The target is a CheX-like chemotaxis phosphatase domain from Thermodesulfobacteriota: MDLDLQKQIIDSTQAVFDTMLMMPLTPGMSLAEKVYEFKNSISGMLGFAGEIQGMLTIHCPQEVAFAITSALLGMDVDEVDADVKDTVGEMANMILGGIKDGFTEHGVEINLAVPTVLAGRSYRVSGMDDASWTTVPFYLDEGELLVELKLKAPK

The starting design is an 82-residue minibinder: DDDVEIRRFSDESQERRAGRLIEWMDNSLDRWRELAAKMTDPREAKALLQDIEELLDKYFKNFIESIKINAKALNIEIEIED

Structure prediction before any mutation:
Amino acid sequence: MDLDLQKQIIDSTQAVFDTMLMMPLTPGMSLAEKVYEFKNSISGMLGFAGEIQGMLTIHCPQEVAFAITSALLGMDVDEVDADVKDTVGEMANMILGGIKDGFTEHGVEINLAVPTVLAGRSYRVSGMDDASWTTVPFYLDEGELLVELKLKAPK
Amino acid sequence: DDDVEIRRFSDESQERRAGRLIEWMDNSLDRWRELAAKMTDPREAKALLQDIEELLDKYFKNFIESIKINAKALNIEIEIED
């Protein structure tokens, strides 16, 4: 099966940010090395299963998460609270939903679980070490966010 | 070093999740309507709003489908260190 994961990530992430936030994103080159360590950040994680299993993760520096939340709520946001965490988790859900649509167009059906969000001053995220992975950075005025898609091999 | 917060959406009311998504989509659509009202070509304005409404509908449909899925179907391990 030939899926262009970088394109799927870029298309879905840009569509969500354009549609929901009116925030243009500049995609960068897919990363050559995994990023495991995060500081002053919020990470949204959303698993999926079906014809293929995997996980989507979005990693936002807190200033980026504040900008996203401010755009959705129409108010200033300057601290990590439940709204910020809810925002990052539901952004992961919408992004993976767009990727699911792309998988469906290529004959692959998946079902999304529900998000889990991490927030902290310093943490590591690892797991699914034997899965394939694709991580795309996106740039905006407030900083750089990462969207990562991990896929397990079919059974 | 123990300064990591975890929020699991499985612990949240799905009605609350639906309500805030609808509120966010309403706010987003209002911003697009304001932009469309400033466009000089009414056909371009109409096409833009149709595209936006179609995408918002897809996000809502994907959200409804995700509510139906058992969150325990995935065994994904997350490692948190201080």

The site spans a helical face of the target, including Thr19, Met20, Asp86 and Glu90, and a neighbouring sheet, including Val117 to Ser126. The binder meets it with two helices, two short strands and their loops. Every structure and every effect on binding here is computed from a model of the interface, not measured.

## Round 1

Is binding lost with D3R, F9D and E81W? The binder's Asp3 grazes the target, Phe9 packs against target Asp86, Gly89, Glu90, Pro115 and Val117, and Glu81 pairs with target Arg124.

Prediction: Yes, binding declines sharply, and no reliable pose emerges. Trading a well-packed ring for a negative charge beside two acids is a likely cause, though no swap is isolated.

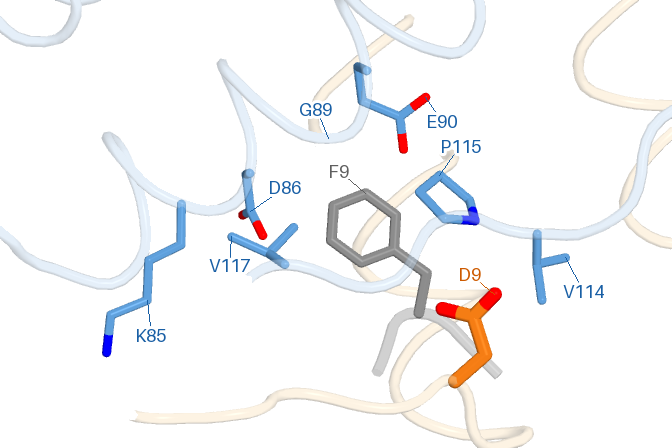
F9D near target Asp86, Glu90 and Pro115, with the old side chain gray, the new one orange and target residues blue. In every panel, a dashed line is a polar contact in that particular model; the text counts only contacts that most of the models share.

## Round 2

Briefly: I76M and binding? The binder's loop residue Ile76 rests on target Gly47.

Prediction: Little effect. Methionine finds no lasting contact, while binder Asn70 gains one with target Val114, perhaps compensating.

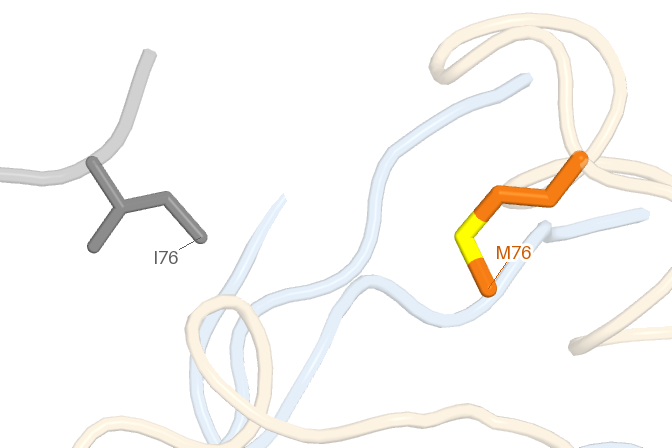
I76M, with the old binder overlaid on the new pose.

## Round 3

True or false: relative to the running best, L74M would favor binding. The binder's loop residue Leu74 lies against target Phe48, Ala49 and Ala113.

Prediction: False; binding would be about the same. Methionine does not hold those contacts, which suggests they contribute little.

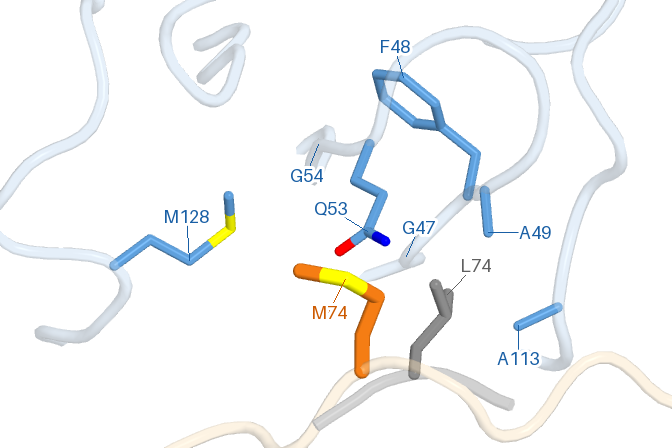
L74M near target Phe48, Ala49 and Ala113.

## Round 4

Is binding lost with D3Q, E5R and L56F? The binder's Asp3 skims the target, Glu5 bonds to target Lys85 and the Ala119 backbone, and Leu56 touches target Thr19.

Prediction: No, it's preserved. Arg5 loses the salt bridge but keeps the backbone bond, and Phe56 reaches target Met20 as well as Thr19. Gains and losses may cancel.

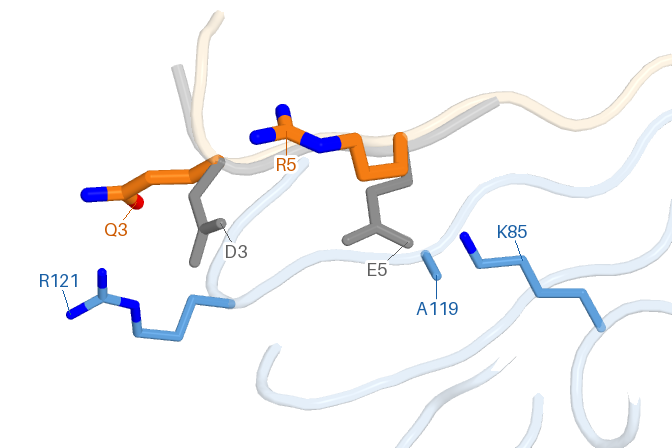
E5R and D3Q near target Lys85, Ala119 and Arg121.

## Round 5

Briefly: L35P, I52Y and L74R, and binding? The binder's Leu35 (first helix) touches target Met22, Ile52 (second helix) touches target Thr19, and Leu74 lies by target Phe48.

Prediction: They impair it severely, leaving no dependable pose. Proline may break the helix, or tyrosine may crowd the fit, but the effects cannot be separated.

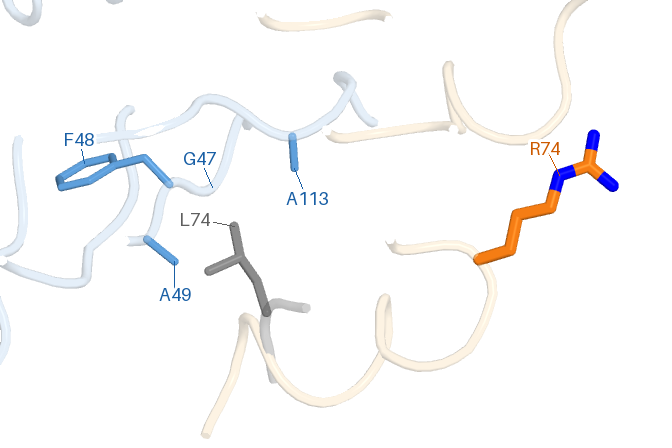
L74R overlaid on the earlier pose, near target Gly47, Phe48, Ala49 and Ala113.

## Round 6

True or false: E77P would favor binding. The binder's Glu77, in the loop before the second strand, has no lasting target contact.

Prediction: True, and this becomes the running best. Pro77 only brushes target Ser126 and Gly127, while binder Arg16 gains a salt bridge to target Asp86. Proline restricts backbone rotation, so it may steady the loop.

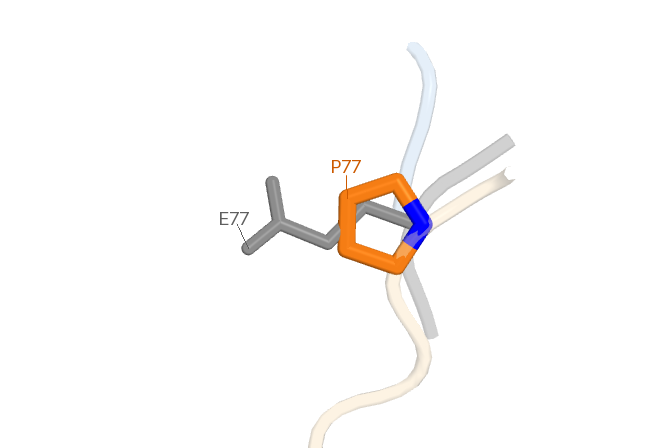
E77P in the binder.

## Round 7

Is binding lost with M25W? The binder's Met25, in the first helix, packs against target Met20.

Prediction: Yes, binding declines. Tryptophan hardly reaches Met20, and binder Arg16 loses its salt bridge. A rigid ring probably fits here less well than a flexible chain.

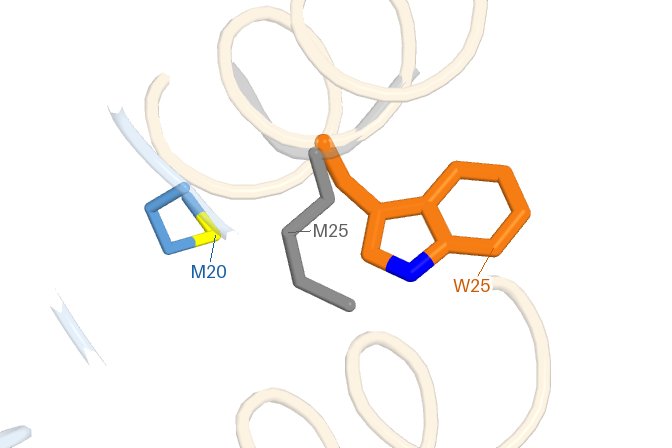
M25W beside target Met20.

## Round 8

Briefly: W32A, L74K and E79H, and binding? The binder's Trp32 covers target Met22 and hydrogen-bonds to the target's Thr19 backbone. Leu74 now touches target Gly47 and Phe48, and Glu79 bonds to target Ser126.

Prediction: They impair it greatly. Ala32 scarcely meets Met22 and Lys74 loses contact, although His79 forms a backbone bond with Ser126. Lost nonpolar packing is a plausible cause.

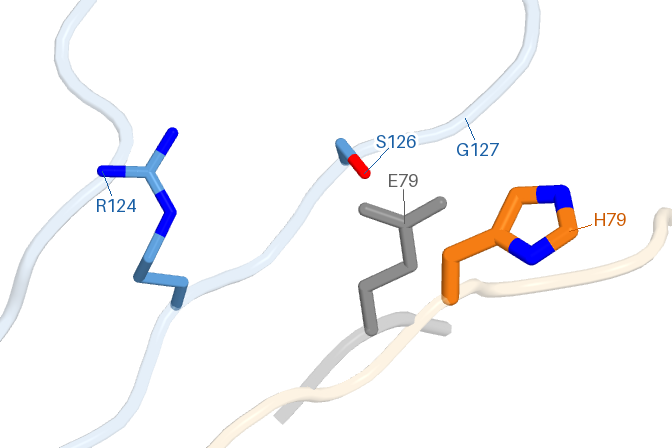
E79H near target Arg124, Ser126 and Gly127.

## Round 9

True or false: R17K would favor binding. The binder's Arg17, in the first helix, forms a salt bridge with target Glu90.

Prediction: False; it would strongly disfavor binding. Lysine keeps the charge but loses the bridge. Arginine's longer reach and forked, hydrogen-bonding tip seem to matter.

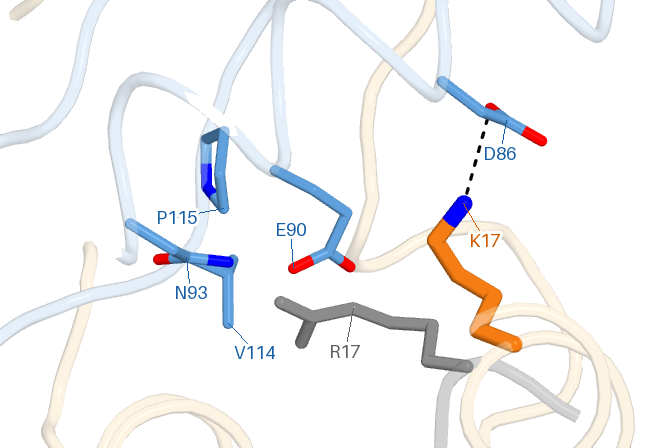
R17K near target Asp86 and Glu90.

## Round 10

Is binding lost with W32A alone? The binder's Trp32 again starts against target Met22, bonded to the Thr19 backbone.

Prediction: Yes, binding declines steeply. Alanine has neither the ring's surface nor its hydrogen-bond donor, and binder Met25 also slips off target Met20. This swap could by itself account for round 8.

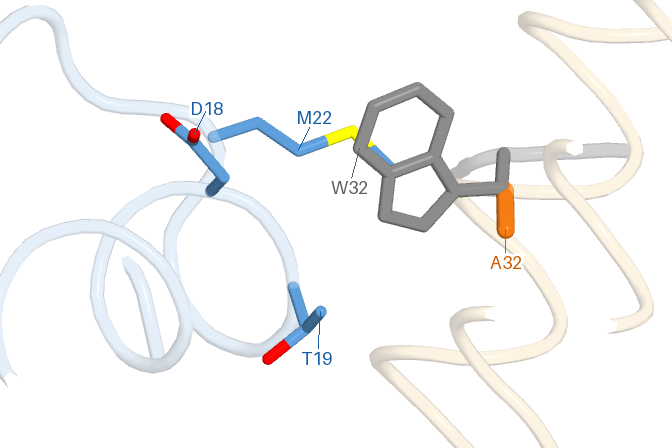
W32A near target Asp18, Thr19 and Met22.

## Round 11

Briefly: D82E and binding? The binder's terminal Asp82 just grazes target Ser122.

Prediction: No real effect. Glutamate makes no persistent contact, so lengthening this peripheral acid appears to offer nothing.

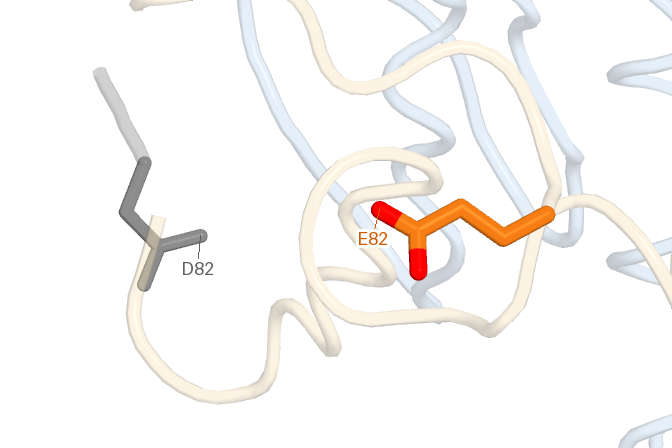
D82E, with the old binder overlaid on the new pose.

## Round 12

True or false: W32R, L56G and I69M would favor binding. The binder's Trp32 meets target Thr19 and Met22, while second-helix Leu56 and Ile69 touch target Thr19 and Asn111, respectively.

Prediction: False; they would heavily disfavor binding. Arg32 still touches Met22 but bonds to the target's Asp18 backbone instead, Gly56 loses contact, and Met69 stays on Asn111. Both the missing ring and a helix-loosening glycine are suspects.

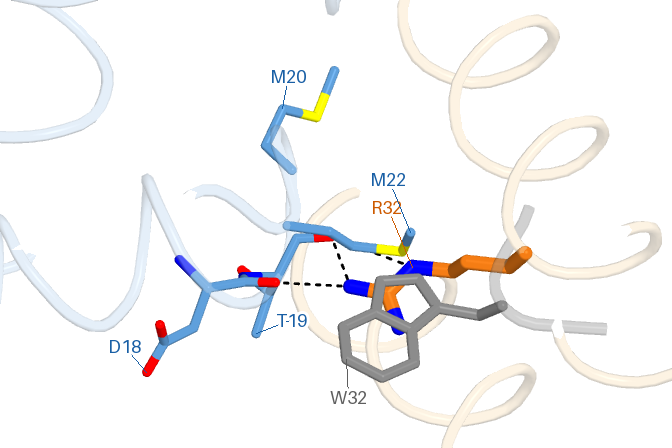
W32R near target Asp18, Thr19, Met20 and Met22.

## Round 13

Is binding lost with M25H, E79D and I80V? The binder's Met25 rests on target Met20. In the second strand, Glu79 bonds to target Ser126 and Ile80 brushes target Leu118.

Prediction: Yes, binding declines. His25 hardly touches Met20, the shorter Asp79 misses Ser126, and Val80 loses contact. A ring at 25 echoes round 7, though the blame may be shared.

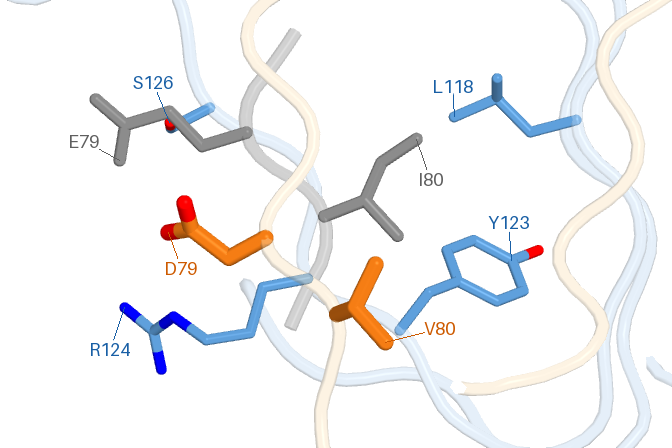
E79D and I80V near target Leu118, Tyr123, Arg124 and Ser126.

## Round 14

Briefly: R16Q, P77L and E79N, and binding? The binder's Arg16 pairs with target Asp86, Pro77 skims target Ser126 and Gly127, and Glu79 bonds to Ser126.

Prediction: They impair it badly. None of the replacements holds a target contact. Losing a charge pair, a loop restraint and a hydrogen bond together may explain the drop.

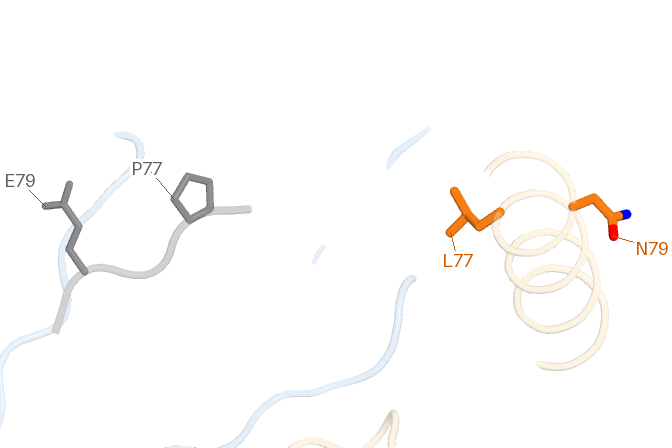
E79N and P77L, with the old binder overlaid on the new pose.

## Round 15

True or false: F63L, I76P and E79H would favor binding. The binder's Phe63, in the second helix, grazes target Glu90 and Asn93. Ile76 now packs against target Met55 and Met128, and Glu79 bonds to target Ser126.

Prediction: True, and all three join the running best. Leu63 and Pro76 keep their predecessors' contacts, while His79 pairs backbone to backbone with Ser126. A stiffer loop leading into a paired strand may help, but no swap earns sole credit.

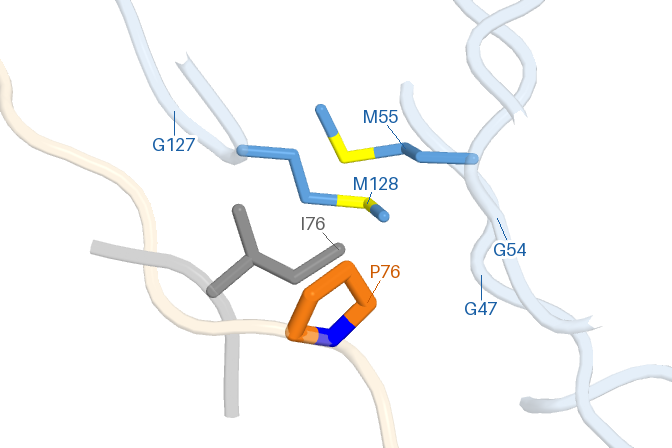
I76P near target Gly47, Met55 and Met128.

## Round 16

Is binding lost with S66A? The binder's Ser66, in the second helix, lightly touches target Asn93, Leu112 and Ala113.

Prediction: Yes, binding declines. Alanine lacks the hydroxyl but still grazes Asn93 and Leu112. The contacts do not explain the drop.

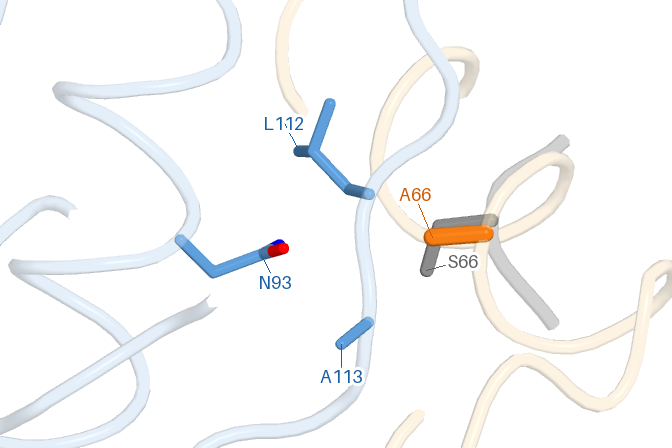
S66A near target Asn93, Leu112 and Ala113.

## Round 17

Briefly: L55M, N62H and I80V, and binding? In the binder's second helix, Leu55 packs against target Thr19 and Asn62 skims target Gly97 and Asp101. Ile80 now rests on target Leu118.

Prediction: They improve it, and all three enter the running best. His62 packs against target Gly97 and Lys100 and hydrogen-bonds to Asp101 and the Gly97 backbone. Binder Met55 loosens from Thr19, and Val80 stays on Leu118. Histidine's polar ring is the likeliest contributor, though it is not tested alone.

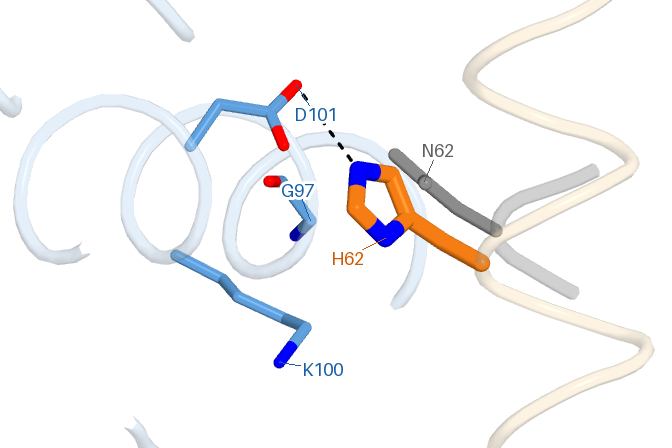
N62H near target Gly97, Lys100 and Asp101.

## Round 18

True or false: F9K, N75S and P76Y would favor binding. The binder's Phe9 lies across target Asp86, Gly89, Glu90, Pro115 and Val117. Asn75 bonds to the backbones of target Gly47 and Val114, and Pro76 touches target Met55 and Met128.

Prediction: False; they would greatly disfavor binding. Lys9 gains a salt bridge to Asp86 but leaves Gly89, Glu90 and Val117, while Ser75 and Tyr76 lose contact. One charge pair apparently cannot repay those losses.

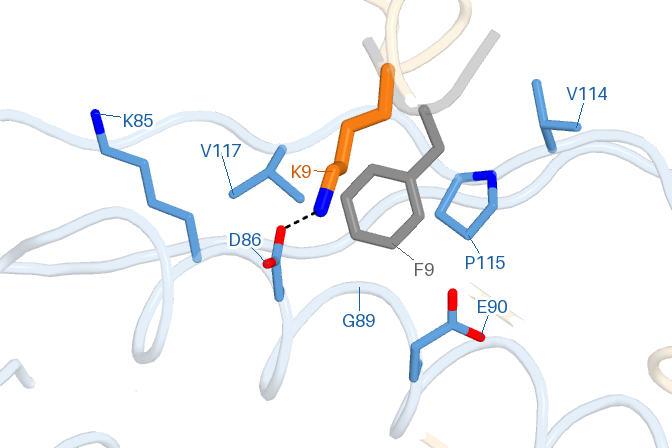
F9K near target Asp86, Gly89, Glu90, Pro115 and Val117.

## What this target wants

The overall best comes from round 17 and carries L55M, N62H, F63L, I76P, E77P, E79H and I80V. It is predicted to bind far better than the start: DDDVEIRRFSDESQERRAGRLIEWMDNSLDRWRELAAKMTDPREAKALLQDIEEMLDKYFKHLIESIKINAKALNPPIHVED

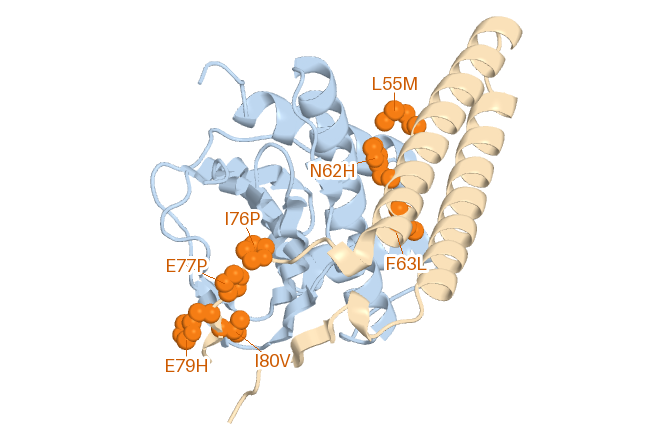
The final complex, with the target pale blue, the binder pale orange and changed side chains as orange spheres.

On the target's helical face, the predictions favor arginine at binder position 17 for target Glu90, and tryptophan at 32 and flexible methionine at 25 for the patch around target Thr19, Met20 and Met22. They also prefer serine to alanine at 66. Evidence from grouped swaps supports phenylalanine at 9 and histidine at 62. Binder Arg7, Arg20, Trp24 and Tyr59 make extensive modelled contacts but are never varied.

Along the target's sheet, the predictions favor backbone pairing through binder positions 5, 7, 79 and 81, with proline at 77 and, less certainly, at 76. They weigh against shrinking Trp32, putting a ring at 25 or treating lysine as a substitute for Arg17. Charges at 9 and proline or glycine at the helical contacts 35 and 56 also look risky, though these appear only alongside other swaps.